# Side-chain swaps in a minibinder against carboxymuconolactone decarboxylase

The target is carboxymuconolactone decarboxylase.

Target sequence: MDNERFERGMEMLARVDGEQGDRVMEALGDVAPDLARLMVEYGFGDVYSRPGLSLKERELITIAALAAKGGCEPQLKVHLHGAMNVGWTREEIVETFLQISVYAGFPAALNAVFAAKAVFAERGSGED

Starting binder sequence: SAADDAAIKRALRRLKELYGSTVETVKEAADDAGVGNDELVRELDEAGDEFARKIDDAVDSGFAEEALKELLDASYEYEDKYNAVIDLIQ

Backbone model:
């Protein structure tokens, strides 16, 4: 296996997750470097790089899935930053979590809103 | 910031409205199923009222950590009663 999947994955990780992706890779790389590499190659190099859905659509699906699954707060926060990086507004993100409440329940939606509150505060005022 | 808080306050108020409408729909379904006077239906109504109060408390406290914890606890209690009434109807 050459570096193509890894290099493509790192480029995509930077486009989506930015600095938050770097922090995840640093933290995971300390404990499980092979897992960090596989996550980049498979998650970003293979899946996120596929045609058929826009990056913006993929990130919306990602935050919805993490919110509905629950127990993924660190990953959800990383991808909330990613969702805003790829152009989702605060209101659109909130609507996503209202939408998932239909099938994932109200506690999952509330936990997602709380995670969003923290991310919105980290990114500063006023931007959608 | 105040703008960030505003979006979250609107989200919580929208959730409160959705929960209120849901409670009324479930109570109507319970009546139609002949179980509208069951203790579980009353317990759902009370849990919904408590959940609504905890939303207001969280907003009024400026999202104090304890108020958010109590809100989350109330949401789980509401969900348990909701599911119990749905099971009763079905």
């Amino acid at each position: 296996m050459d570096n193509e999947r890894f290099e493509r994955g790192m480029e995509m990780l930077a486009r989506v997750d930015g600095e938050q992706g770097d922090r995840v890779m640093e933290a995971l790389g300390d404990v499980a470097p092979d897992l960090a590499r596989l996550m980049v190659e498979y998650g970003f190099g293979d899946v996120y790089s596929r045609p058929g859905l826009s990056l913006k659509e993929r990130e919306l699906i990602t935050i919805a899935a993490l919110a509905a699954k629950g127990g993924c707060e660190p990953q959800l926060k990383v991808h909330l930053h990613g969702a805003m990086n790829v152009g989702w507004t605060r209101e659109e993100i909130v609507e996503t979590f209202l939408q998932i409440s239909v099938y994932a329940g109200f506690p999952a939606a509330l936990n997602a809103v709380f995670a969003a509150k923290a991310v919105f505060a980290e990114r500063g005022s006023g931007e959608d | 910031s105040a703008a960030d808080d505003a979006a979250i306050k609107r989200a919580l108020r929208r959730l409160k409205e959705l929960y209120g409408s849901t409670v009324e729909t479930v109570k109507e379904a319970a009546d139609d199923a002949g179980v509208g006077n069951d203790e579980l239906v009353r317990e759902l109504d009370e849990a919904g009222d408590e959940f609504a109060r905890k939303i207001d408390d969280a907003v009024d406290s400026g999202f104090a950590e304890e108020a958010l914890k109590e809100l989350l606890d109330a949401s789980y209690e509401y969900e348990d009663k909701y599911n119990a009434v749905i099971d009763l109807i079905q």

All structures and effects described here are predicted by models, and none has been checked by experiment.

## 1. p.Glu79Val

Glu79, in helix 3 of the binder, rests against target Pro107. Swapping it for valine is predicted to be deleterious, so the starting design remains the running best. No reliable bound arrangement emerges. Valine may be too short to reach the proline, and its β-branching suits a helix less well.

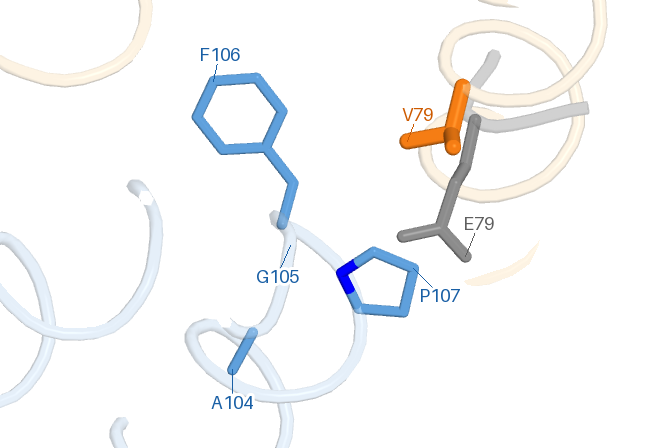
The p.Glu79Val swap, with the old side chain in gray, the new in orange, and target residues including Phe106 and Pro107 in blue. In every panel, a dashed line is a polar contact in that particular model; the text counts only contacts that most of the models share.

## 2. p.Phe51Tyr

In helix 2, binder Phe51 contacts target Leu110. Tyrosine here is disfavored by the calculation and is dropped. The variant cannot be placed with confidence, perhaps because the added hydroxyl is costly to bury against a nonpolar surface.

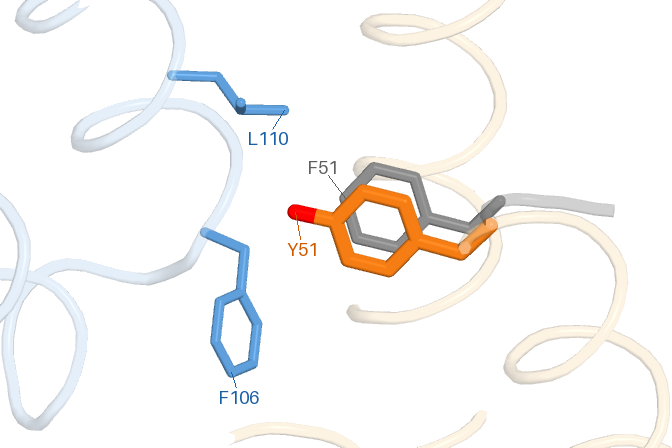
The p.Phe51Tyr swap beside target Phe106 and Leu110.

## 3. p.Ile8Gln + p.Tyr19Ile

Both swaps lie in binder helix 1, where Ile8 meets target Val113, Lys117 and Phe120, and Tyr19 meets target Phe106. The pair gives a predicted loss and is discarded. Its binding mode is uncertain. Polar glutamine plausibly fits this largely hydrophobic site poorly, but either swap could be responsible.

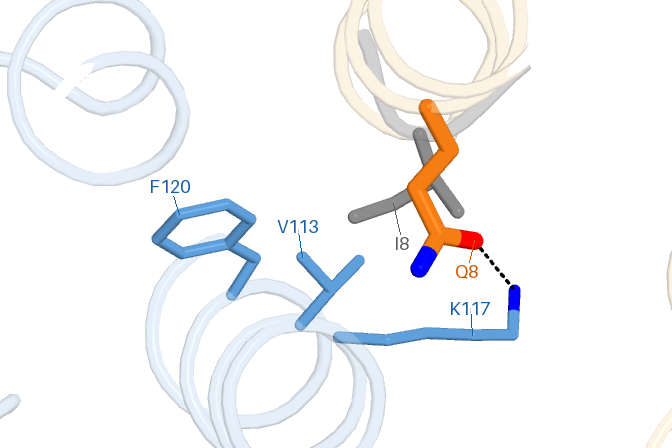
The p.Ile8Gln swap with target Val113, Lys117 and Phe120.

## 4. p.Thr22Glu

Thr22, in binder helix 1, only grazes target Phe106. Glutamate is predicted to be beneficial and enters the running best. It too only brushes that ring, but binder Asp4 gains a hydrogen bond to the backbone of target Ala121, and binder Leu18 meets target Leu98. Glutamate's greater helix propensity may help indirectly by settling helix 1.

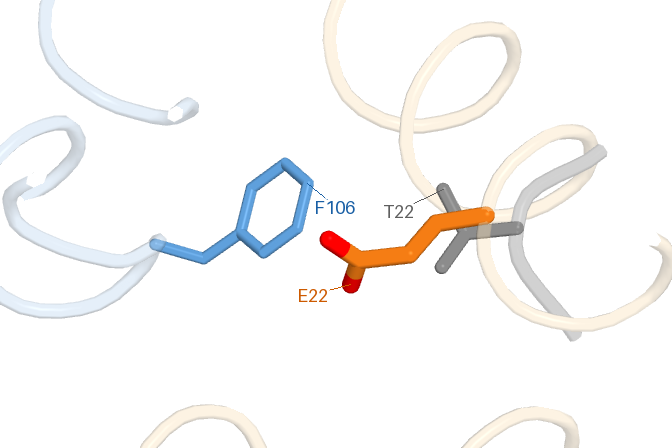
The p.Thr22Glu swap near target Phe106.

## 5. p.Ile8Trp

This step enlarges binder Ile8, which sits among target Val113, Lys117 and Phe120. The swap is predicted to be harmful, and isoleucine stays. Tryptophan still reaches target Val113 and Lys117 but trades Phe120 for Phe114, suggesting that its broad ring cannot sit where isoleucine does.

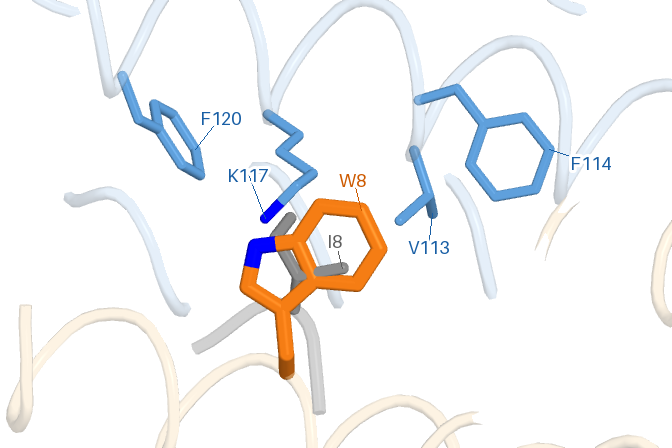
The p.Ile8Trp swap among target Val113, Phe114, Lys117 and Phe120.

## 6. p.Ser75Met

Binder Ser75, in helix 3, lies against target Pro107. Methionine brings a large predicted loss and is rejected. The calculation finds no convincing complex, probably because the helix passes too close to the proline to admit a long side chain.

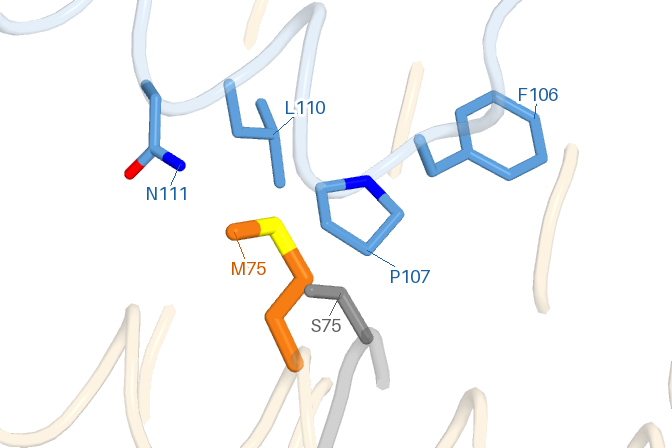
The p.Ser75Met swap with target Phe106, Pro107, Leu110 and Asn111.

## 7. p.Phe51Ile

In the running best, binder Phe51 touches target Phe106 and Leu110. Isoleucine is predicted to be neutral and is not adopted. It makes no lasting contact with the target. Binder Glu22 now leans on target Phe106, while binder Asp4 loses its hydrogen bond to target Ala121. The ring at position 51 seems dispensable, possibly because other packing compensates.

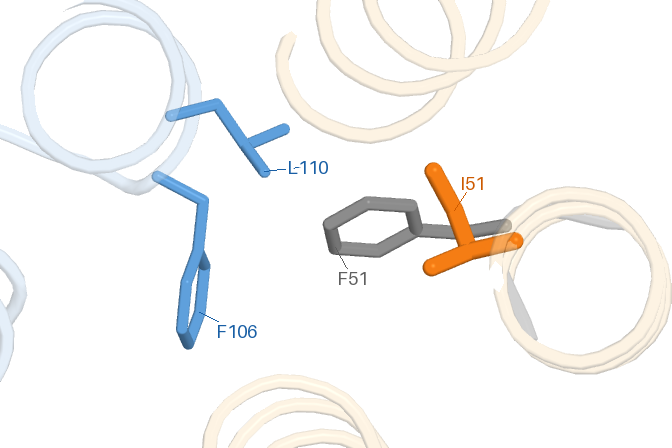
The p.Phe51Ile swap beside target Phe106 and Leu110.

## 8. p.Asp4His + p.Tyr78Gly

Binder Asp4 forms a salt bridge with target Arg90, touches Phe120 and hydrogen-bonds to the Ala121 backbone. Binder Tyr78, in helix 3, contacts target Phe106. Together the swaps are strongly disfavored by the calculation, and neither is kept. No dependable placement results. Histidine gives up the negative charge, while glycine removes a ring and may loosen the helix; their effects cannot be separated.

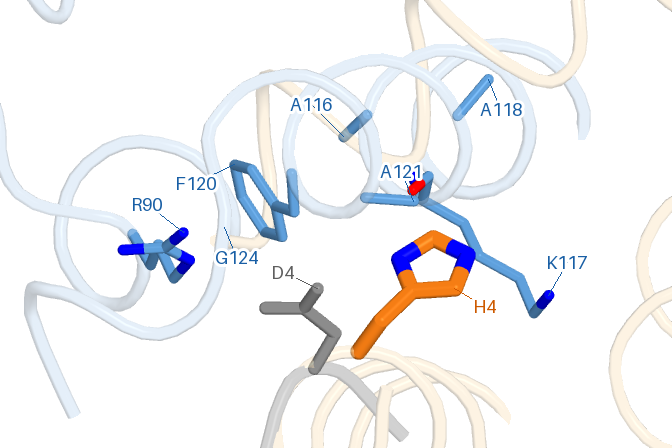
The p.Asp4His swap, with the variant overlaid on the earlier design's pose, near target Arg90, Phe120 and Ala121.

## 9. p.Phe63Leu

Phe63, in a binder loop, rests on target Lys117. Leucine yields a predicted gain and is carried forward. It preserves that contact, and binder Leu68 now reaches the same lysine, although the two contacts gained in step 4 disappear. A smaller side chain may let the loop and helix 3 fit more comfortably around the lysine.

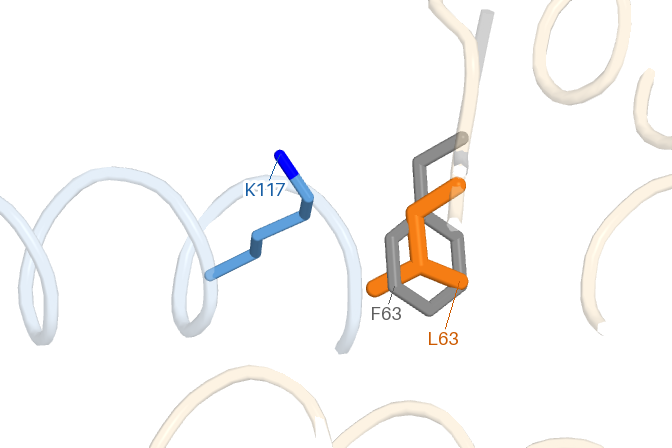
The p.Phe63Leu swap next to target Lys117.

## 10. p.Leu68Phe

Binder Leu68, in helix 3, contacts target Phe114 and Lys117. Phenylalanine is predicted to be deleterious, leaving the running best unchanged. The ring touches target Leu110 and Phe114 but not Lys117, and binder Glu65 also meets target Phe114. A rigid ring may match this surface less well than leucine.

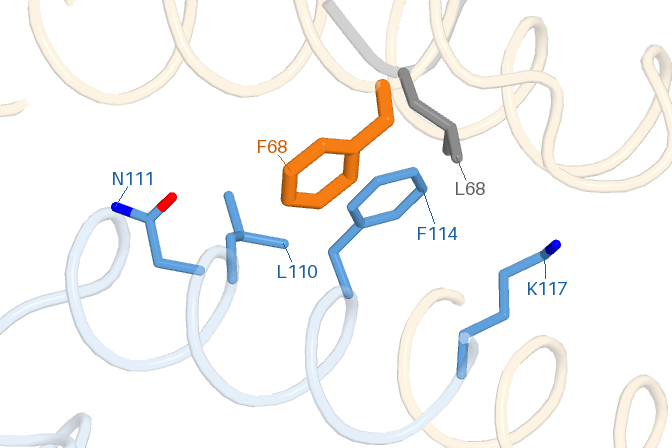
The p.Leu68Phe swap with target Leu110, Asn111, Phe114 and Lys117.

## 11. p.Ile8Tyr

Tyrosine replaces binder Ile8 at the patch formed by target Val113, Lys117 and Phe120. It is predicted to be very harmful and is set aside. The complex is too uncertain for contacts to be read. Alongside the tryptophan result, this suggests that the site prefers a compact aliphatic group to a large aromatic one.

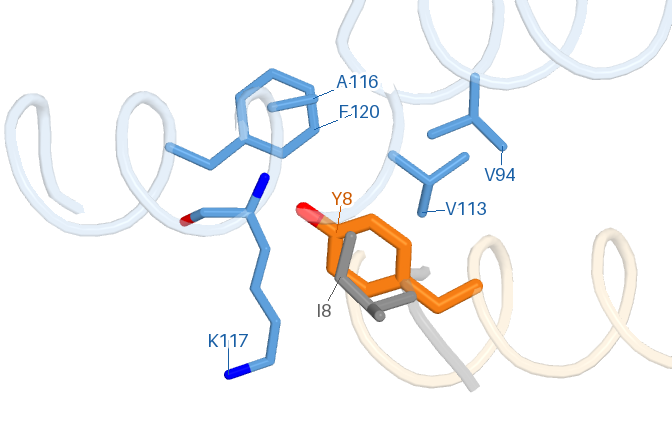
The p.Ile8Tyr swap amid target Val94, Val113, Lys117 and Phe120.

## 12. p.Asp4Tyr

Binder Asp4 currently pairs with target Arg90 and touches Phe120. Tyrosine gives a predicted loss, so aspartate remains. The ring lies along target Phe120, Ala121 and Gly124, but this packing apparently fails to repay the lost salt bridge.

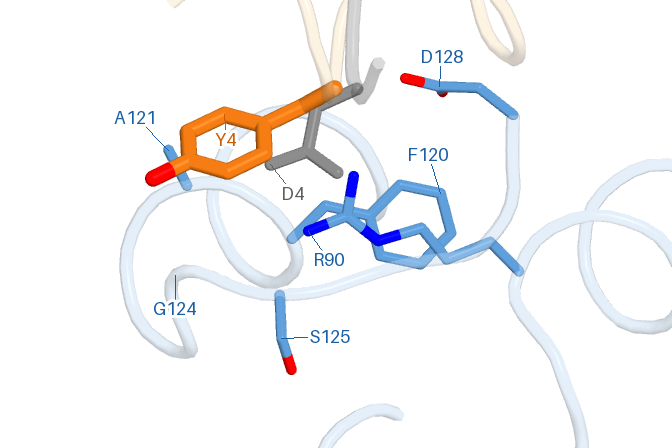
The p.Asp4Tyr swap near target Arg90, Phe120, Ala121 and Gly124.

## 13. p.Asp4Ile + p.Tyr19Ala

This step replaces binder Asp4, which engages target Arg90 and Phe120, and binder Tyr19, which contacts target Phe106. The combination is predicted to be helpful, and both swaps join the running best. Ile4 meets target Phe120 and Ala121, Ala19 still touches target Phe106, and binder Leu68 loses target Lys117. The salt bridge thus appears nonessential. Nonpolar packing at position 4, reduced bulk at 19, or both may explain the gain.

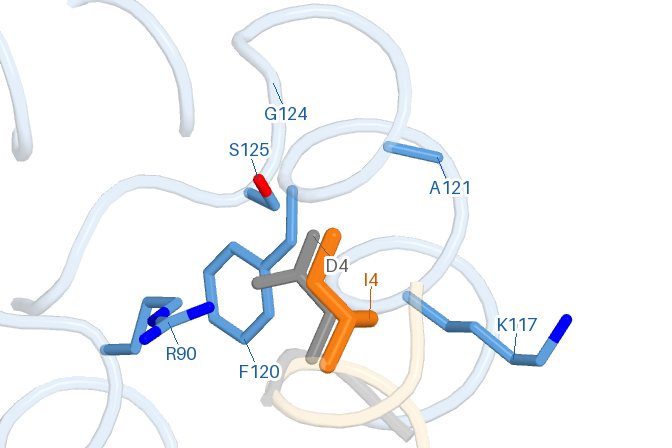
The p.Asp4Ile swap near target Arg90, Phe120 and Ala121.

## 14. p.Ala11Ile

Ala11, in binder helix 1, sits against target Val94. Isoleucine is disfavored by the calculation and is not retained. It reaches target Leu98 as well as Val94, so the contacts alone do not explain the loss. Crowding or lower helix propensity may contribute.

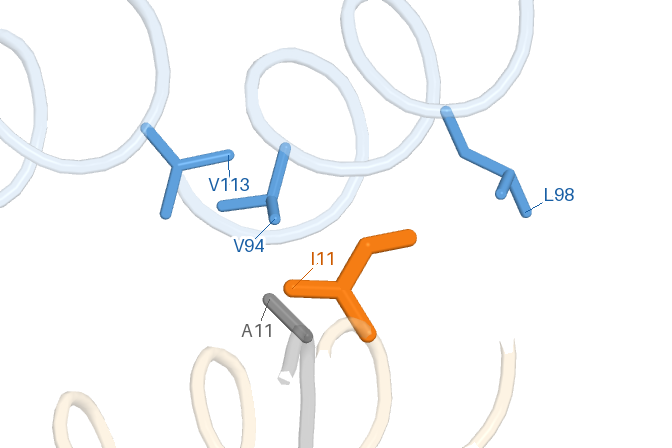
The p.Ala11Ile swap with target Val94, Leu98 and Val113.

## 15. p.Leu68Trp

Binder Leu68 now rests on target Phe114 alone. Tryptophan is predicted to be harmful, and leucine is kept. The new ring contacts target Phe114 and Lys117, but as with phenylalanine, aromatic bulk probably fits poorly here.

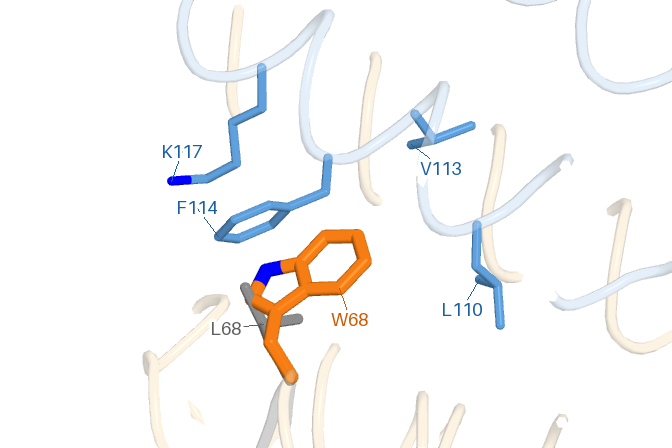
The p.Leu68Trp swap beside target Leu110, Val113, Phe114 and Lys117.

## 16. p.Ala7Leu

Ala7, in binder helix 1, scarcely reaches target Glu91. Leucine is predicted to be beneficial and becomes part of the running best. It nestles among target Arg90, Glu91, Val94 and Phe120, while binder Ala11 loses contact with that valine. Leucine likely fills vacant space, covering nonpolar side chains and the hydrocarbon stems of charged ones.

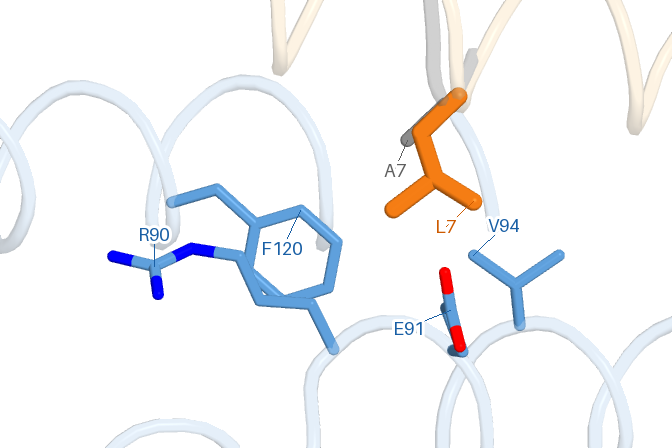
The p.Ala7Leu swap among target Arg90, Glu91, Val94 and Phe120.

## 17. p.Leu12Val

Binder Leu12, in helix 1, makes only glancing contact with target Leu110. Valine is predicted to be harmless but offers no clear gain, so the running best stands. Its contact is equally faint, suggesting that this position contributes little to the interface.

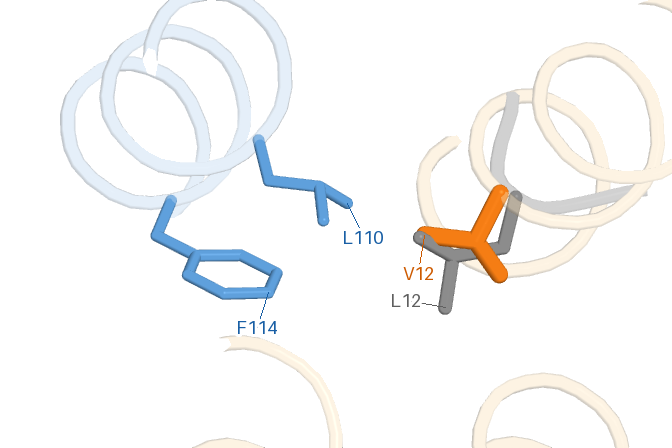
The p.Leu12Val swap near target Leu110 and Phe114.

## The overall best design

The best design comes from step 16 and carries p.Asp4Ile + p.Ala7Leu + p.Tyr19Ala + p.Thr22Glu + p.Phe63Leu. It shows a large predicted gain over the start, with a confidently modelled interface.

Final binder sequence: SAAIDALIKRALRRLKELAGSEVETVKEAADDAGVGNDELVRELDEAGDEFARKIDDAVDSGLAEEALKELLDASYEYEDKYNAVIDLIQ

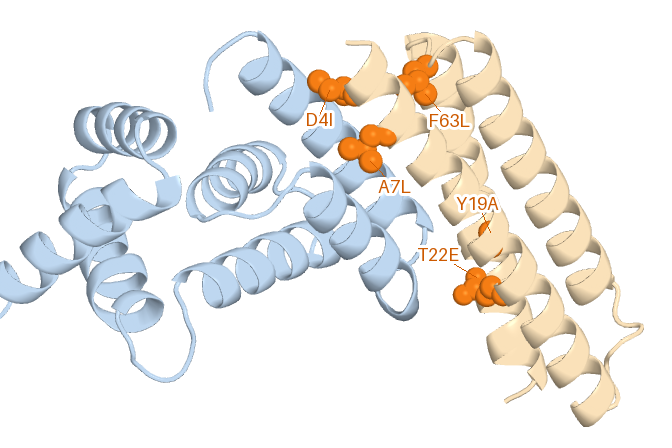
The final complex, with the target in pale blue, the binder in pale orange, and side chains that differ from the start as orange spheres.

## What this target wants from a binder

The predictions favor a mostly nonpolar face built from binder helices 1 and 3. On helix 1, medium-sized aliphatic residues fit well: Ile4 on target Phe120, Leu7 between target Val94 and Phe120, Ile8 on target Val113 and Lys117, and Leu15 on target Leu98, Phe106 and Leu110. Binder Arg10 adds a salt bridge to target Glu91.

Binder Leu18, Ala19, Phe51 and Tyr78 also surround target Phe106, while binder Ser75, Tyr76 and Glu79 cover target Pro107, with Tyr76 hydrogen-bonding to target Asn111. Binder leucines 63, 68, 71 and 72 line the target helix from Lys117 back to Leu110. At peripheral binder position 22, glutamate is favored over threonine.

In the binder, the predictions argue against aromatic rings at 8 and 68, added bulk at 11 and 75, tyrosine at 4 or 51, and valine at 79. They favor a larger side chain where room appears to exist, as at position 7, but extra contact alone does not ensure a predicted gain.